Scientist: This site mixes acidic side chains, lysine-bearing loops and aromatic rings, so a binder has to accommodate both signs of charge as well as nonpolar surface. The target is a peptidase M28 domain-containing protein from Colwelliaceae: MKYFHRSVLPCLLSSSLLLVTSCSLSSEQAKTDNNETAAYTYLKELVSPTEGIGAREAGTIKEQQTARYIKTKFEKFGYRVTEQNFSYNSRKMVGESKNIIAEFGDVTKPTIILGAHYDSTAMKTGSMGATDNGAGVAAMLAIAQALTTKMPNNYSIRFIAFGAEEIGLQGSNYYVNDLLTHNKLDNIAAMINFDTIAGGDKVYVHSAHTQAYDDCKSETYNSDTFMRNALLKASIKVLGEQNKYVIHPDYEGYPEGVTGSWSDHASFACAGIPIAYVESTNFSINGQNGFDGYSQSTAKKLWTCYDKKNSTACDNKAEKNWGNIWHTQFDRLDKLDEIFPGRVKQQLNNNVEVLIELLADPDKYLPAK

The starting design is a 67-residue minibinder: MAKTKTTNLEVSKEAVKGFSRGEAFEFLSEVPGDDNPGLIARFVFQFMRARDNVKDGIVRSRFVQEV

Predicted complex (target, then binder):
Amino acid sequence: MKYFHRSVLPCLLSSSLLLVTSCSLSSEQAKTDNNETAAYTYLKELVSPTEGIGAREAGTIKEQQTARYIKTKFEKFGYRVTEQNFSYNSRKMVGESKNIIAEFGDVTKPTIILGAHYDSTAMKTGSMGATDNGAGVAAMLAIAQALTTKMPNNYSIRFIAFGAEEIGLQGSNYYVNDLLTHNKLDNIAAMINFDTIAGGDKVYVHSAHTQAYDDCKSETYNSDTFMRNALLKASIKVLGEQNKYVIHPDYEGYPEGVTGSWSDHASFACAGIPIAYVESTNFSINGQNGFDGYSQSTAKKLWTCYDKKNSTACDNKAEKNWGNIWHTQFDRLDKLDEIFPGRVKQQLNNNVEVLIELLADPDKYLPAK
Amino acid sequence: MAKTKTTNLEVSKEAVKGFSRGEAFEFLSEVPGDDNPGLIARFVFQFMRARDNVKDGIVRSRFVQEV
């Protein structure tokens, strides 16, 4: 931590000359507030139905508008942007989308990827995809903006916004298959997936499952935990022990800290790339670490009735909401600000700061080569 | 007045192989009788766990709820 301990409070008790000096320390706080403002500003521009794009479902004009927004932001930051167009034939629809790939400086070094999908779903429920996954994209943009003056010496950092994730991981599957087809995997050191990184009671970091996902060849599957562990260490450095990222405990079918094939990290793990996945939820709910269901928060407004003593619904058969945000009417900034004043902004900023710390000097947190 | 609804789901693992959370949500939203997104989101996790753990090729889930 730098220079922040020259606190404003002691300066206010000083003589008149020192009062002038303590006012100058406000520039450090303004810098911090500016970073928070940037990420949250991007989030509003992505997900607000009145001030931004709003819902960004695959196959819609607003998905296309979002891709242009992201490309424009990366270009303004000074990145070289590639638009990777693709077609898909999912269970419900045939269509087209694109990935937005941003690169900076020398790209011959071992590459760490940060990815986030930019499409949303469940607009019919009222969802604007604020946490799923406007938050992931907004954080990625703020990280990319900050890194242009802090790029690491020994790695290339690549940012990817994936299209059409909600209809079958279409963007990330296409991207990884393209790498395989062109023999470009050998320089990818790791991939970090941001998906739904705010809103829940806690922020978790996961690694790939110990067993290969379905459709993966076990010979090429990677279950290394070092990227998860690096993010955990960076979170301790930046946020302190009490606010670090959480590793979920072991539960049936899921060893400690591992995740399923639920999001864009899956194809990377299948292709032999170490992954980490950051998610905001609460695995302490619903009995023994979520064995009887999935819930993101204990917040009263997200439940018909929450039984605090048993960490689950008062009546499992009567509960309608189950503490969930993603894909629901609660995944809007106005609702989230009402339920959790300040939570989304704080979690967004925390994720941005942890990733800047890690990506500015990965060798500090990664195992020796 | 407490009415219950039981949803019994049997589907080939092959048909739902590789589903993400989004695909599973979309699939389960088509199950008759409930348009409550919070409940569907809960079922997604149960469904994906059932898919990941089954060995006989048929994913089976049973959801009981008041309506």

Colleague: Every structure and outcome here is a computer prediction, with nothing measured. Each variant is compared with the reference, meaning the best design so far.

Scientist: Suppose we introduce E23R. What happens to binding?

Colleague: Predicted binding decreases sharply. E23, in the binder's first helix, rests against the target's I167 and G168, and with arginine there the model cannot place the binder reliably. The longer, positive side chain may fit poorly near the target's R91, though no salt bridge at position 23 explains the loss.

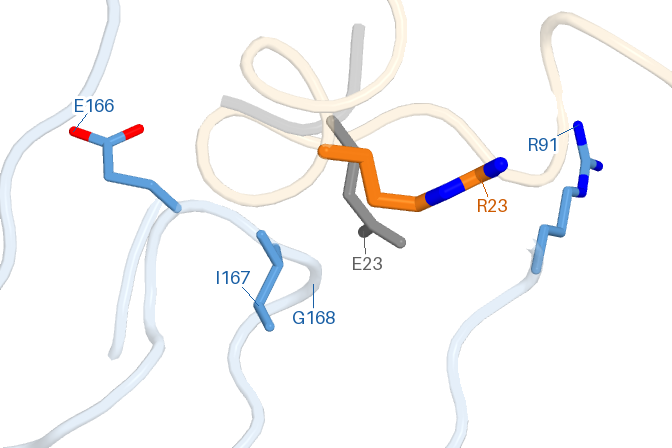
E23R beside target residues R91, E166, I167 and G168, with the old side chain gray, the new one orange and the target's residues blue. These views use one predicted model apiece and draw its polar contacts as dashes; some don't hold up in repeat predictions, and the text doesn't count them.

Scientist: Consider F19Y with F27H. Does the pair raise, lower or preserve binding?

Colleague: Lowers it, in the prediction. The binder's loop residue F19 grazes the target's R91 and S261, and F27, in the first helix, also brushes R91. The variant has no dependable bound arrangement. Both mutations add polarity and might disturb the binder's own packing, but neither can be singled out.

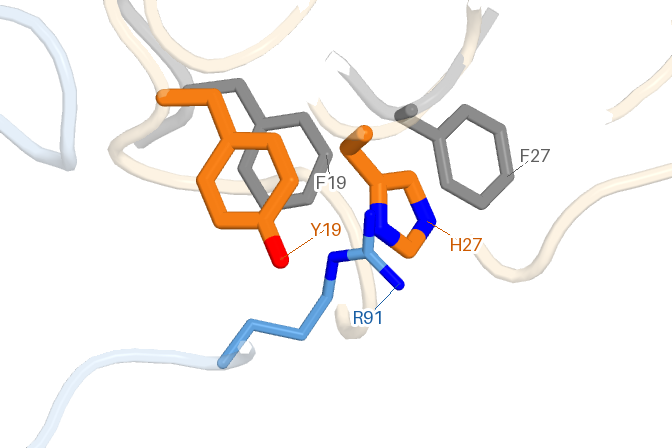
F19Y and F27H, overlaid on the reference pose, near the target's R91.

Scientist: Should the E66P variant be considered a downgrade from the reference?

Colleague: No, a large predicted upgrade, and it becomes the reference. E66, in the binder's second strand, touches the target's K317 and A318 and makes a backbone hydrogen bond with K317, but sits near the target's negative D315. Proline gives up that bond and lies against the target's A318 and K320. Relief of charge repulsion plausibly outweighs the lost bond.

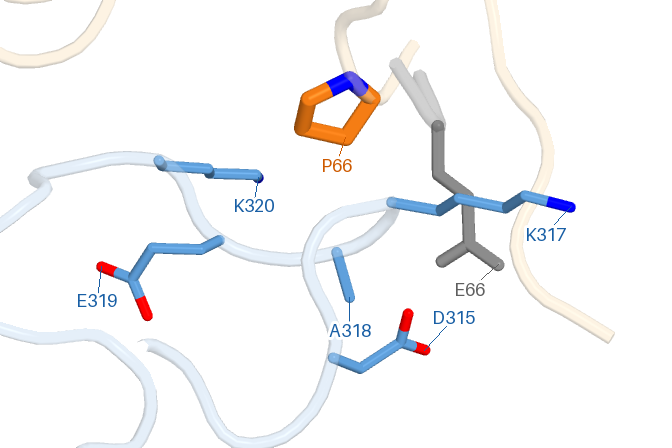
E66P with target residues D315, K317, A318 and K320.

Scientist: What happens to binding if we introduce F45N?

Colleague: It is predicted to fall steeply. F45, in the binder's second helix, nestles against the target's W262 and Y294, whereas asparagine yields no convincing complex. A small polar amide probably covers those rings poorly.

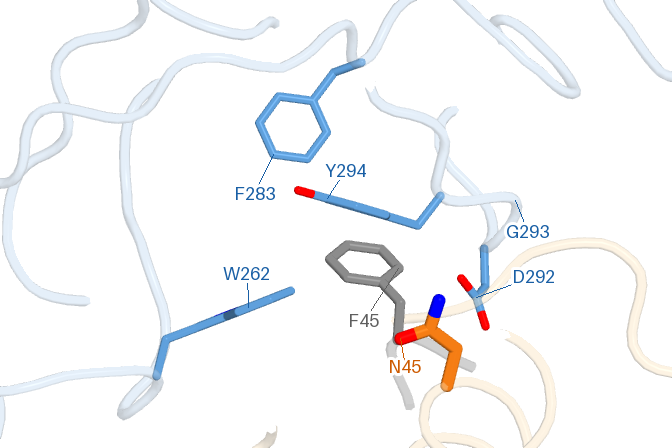
F45N, overlaid on the reference pose, with target residues W262, F283 and Y294.

Scientist: Take L39Y. Is binding raised, lowered or preserved?

Colleague: Lowered, according to the model. Either residue at this second-helix position makes a backbone hydrogen bond with the target's K320, so that contact doesn't explain it. Elsewhere some contacts form, while the binder's P66 leaves K320 and its Q46 leaves the target's D292. The larger ring may shift the fit.

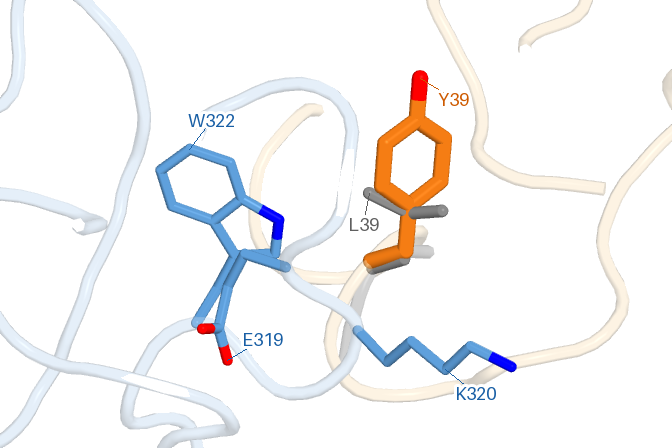
L39Y with target residues E319, K320 and W322.

Scientist: Would R21F together with F45Y count as a downgrade?

Colleague: Yes, a severe predicted downgrade. R21, in the binder's first helix, forms salt bridges with the target's D132 and D195, hydrogen-bonds to its T196 and lies against its W262 and W326. The binder's F45 meets the target's W262 and Y294. The double mutant finds no reliable placement. Losing arginine's charge is a likely cause, but the added hydroxyl at 45 could contribute.

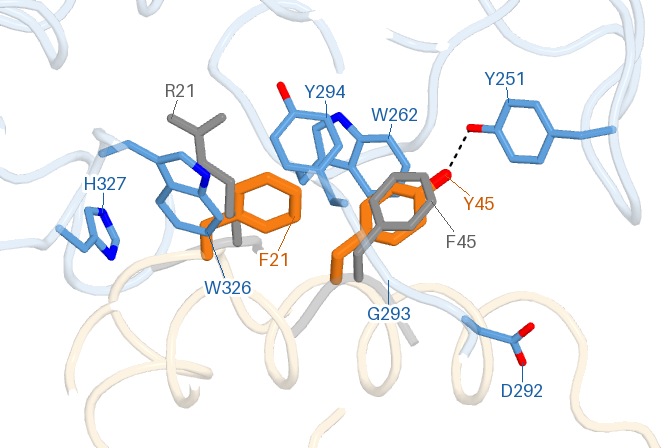
R21F and F45Y with target residues W262, Y294, W326 and H327.

Scientist: Say we introduce M48F. How does binding respond?

Colleague: Predicted binding increases, making this the reference. M48, in the binder's second helix, has no persistent target contact in the outgoing reference, while phenylalanine reaches the target's W262. Better coverage of that tryptophan probably helps, even though the binder's E30 loses its salt bridge to the target's R91.

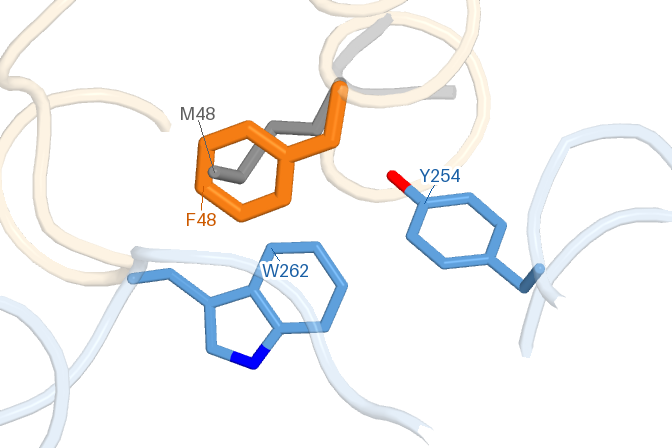
M48F with target residues Y254 and W262.

Scientist: Consider S20V. Does it raise, lower or preserve binding?

Colleague: Lowers it greatly, by the prediction. S20 sits in the loop just before the binder's first helix, against the target's L169. With valine, the binder's position becomes uncertain. This spot may be too tight for a branched side chain, or may need the hydroxyl.

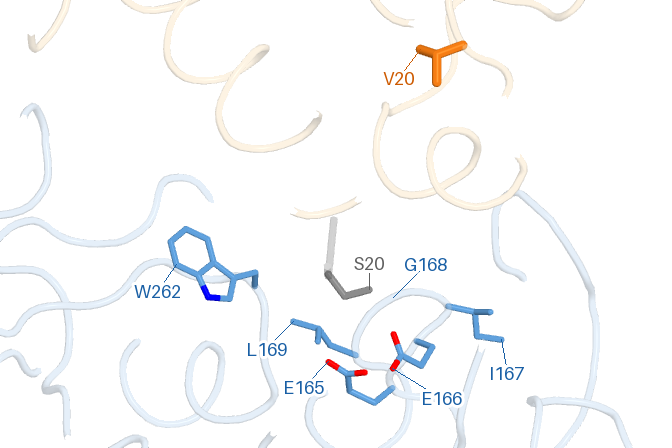
S20V, overlaid on the reference pose, with target residues E165, E166, G168 and L169.

Scientist: Is the K17Y variant a downgrade from the reference?

Colleague: Yes, a large one in the model. The binder's loop residue K17 forms a salt bridge with the target's D215, and the tyrosine variant has no trustworthy docked structure. A neutral ring presumably cannot replace a positive charge beside the target's acidic D214 and D215.

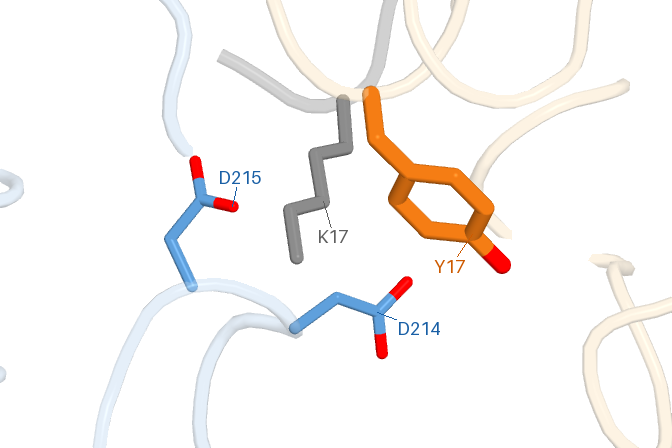
K17Y, overlaid on the reference pose, with target residues D214 and D215.

Scientist: Suppose F45M and F48L go in together. What happens to binding?

Colleague: Computed binding increases, and both mutations enter the reference. Methionine keeps position 45 against the target's W262, Y294 and W326, and leucine keeps position 48 on W262. The binder's R49 gains a hydrogen bond to the target's Y251, while its R21 loses a backbone bond to W262. Flexible side chains may settle better among these rings, but this pair alone cannot assign credit.

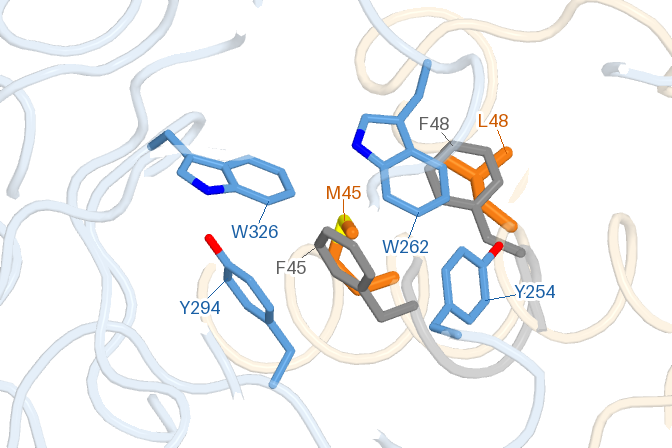
F45M and F48L with target residues Y254, W262, Y294 and W326.

Scientist: Consider L48F alone. Does it strengthen, weaken or preserve binding?

Colleague: Preserves it, as modelled, so the reference keeps leucine. Both side chains touch the target's W262, with some polar contacts traded elsewhere. Since either serves alongside the binder's M45, the preceding gain seems to come mainly from methionine.

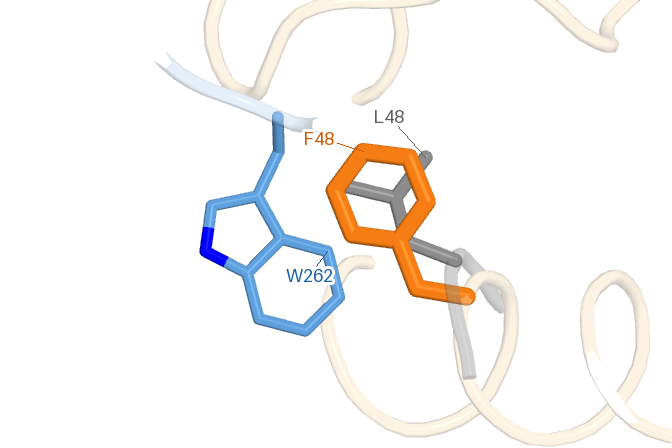
L48F with the target's W262.

Scientist: Should M45F be regarded as a downgrade?

Colleague: Yes, a major predicted downgrade. The binder's M45 contacts the target's W262, Y294 and W326, and restoring phenylalanine leaves no well-defined complex. Yet F45 is accommodated when binder position 48 holds methionine or phenylalanine. These positions lie about a helical turn apart, so the fit of one probably depends on the other.

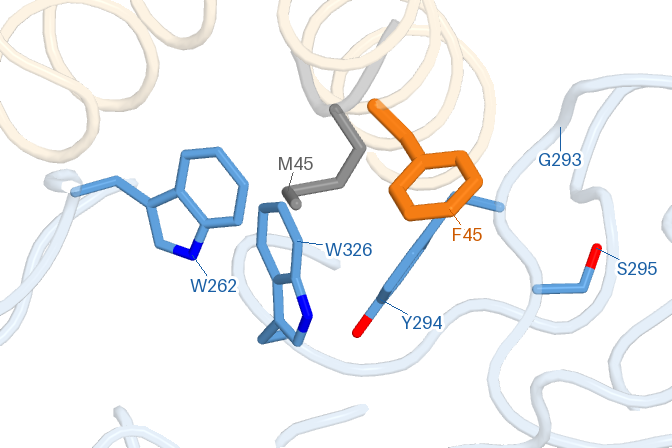
M45F, overlaid on the reference pose, with target residues W262, Y294 and W326.

Scientist: If we introduce P32L, what happens to binding?

Colleague: It is expected to increase, and this variant becomes the reference. Neither residue at this first-helix position makes lasting contact with the target, so the interface offers no explanation. Replacing proline restores a backbone amide hydrogen and might steady the helix.

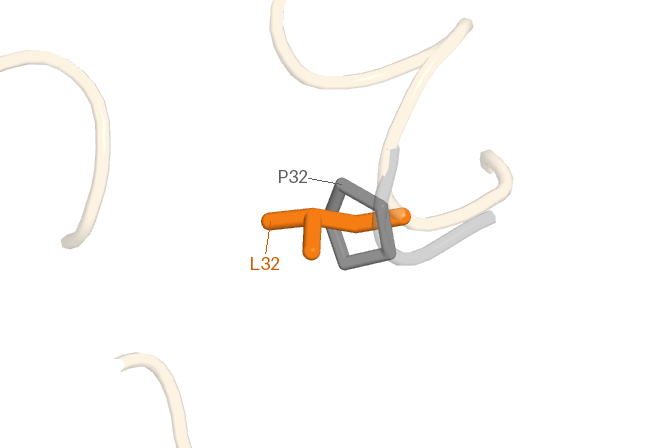
P32L in the binder, with no target residue close enough to be drawn.

Scientist: Take E26D. Does it raise, lower or preserve binding?

Colleague: Preserves it in the prediction, and the reference retains glutamate. E26, in the binder's first helix, forms a salt bridge with the target's K124, while the shorter aspartate touches the target's K92 instead. With both lysines nearby, the acid's exact reach may matter little.

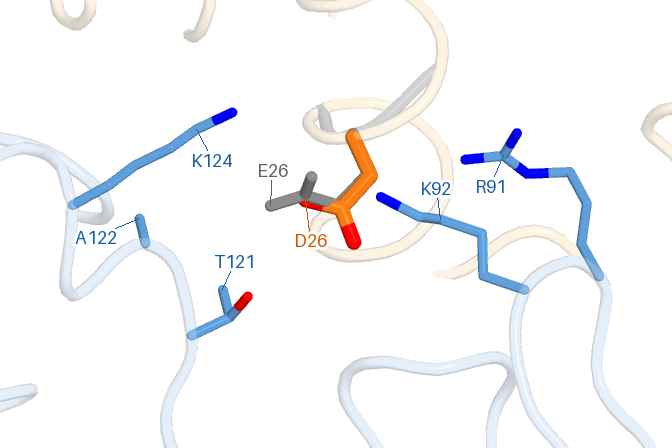
E26D with target residues R91, K92 and K124.

Scientist: Would the R42M variant be a downgrade?

Colleague: No, the model sees essentially a lateral move, so arginine stays. R42, in the binder's second helix, hydrogen-bonds to the backbone of the target's D292 and leans on its G293 and W322. Methionine loses the bond, keeps the packing and adds the target's Y294. A long side chain seems to serve here, charged or not.

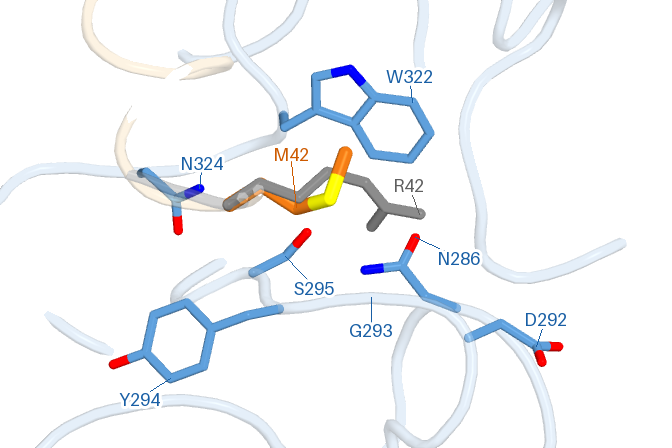
R42M with target residues D292, G293, Y294 and W322.

Scientist: Which design comes out best overall?

Colleague: The one carrying P32L, F45M, M48L and E66P relative to the start. Its predicted binding is far better, and its interface is modelled with confidence: MAKTKTTNLEVSKEAVKGFSRGEAFEFLSEVLGDDNPGLIARFVMQFLRARDNVKDGIVRSRFVQPV

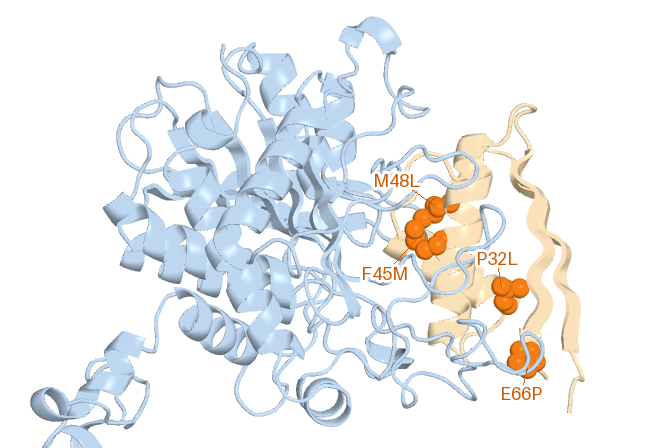
The whole final complex, with the target pale blue, the binder pale orange and side chains that differ from the start as orange spheres.

Scientist: So what does this target want from a binder?

Colleague: The predictions favor hydrophobic side chains against the target's W262, Y294 and W326: methionine at binder position 45, with leucine or phenylalanine at 48. They favor positive charges facing the target's acids, with binder K17 at D215 and binder R21 at D132 and D195, although R21 is never changed alone. On the binder they also favor keeping S20, E23 and L39, with leucine at 32 and uncharged proline at 66. Positions 26 and 42 allow some latitude.

They argue against an acid beside the target's D315, and against valine at binder position 20, arginine at 23, tyrosine at 17 or 39, and making 19 and 27 more polar together. At 45, they disfavor asparagine, and also phenylalanine when 48 is leucine, so those two positions are best chosen as a pair.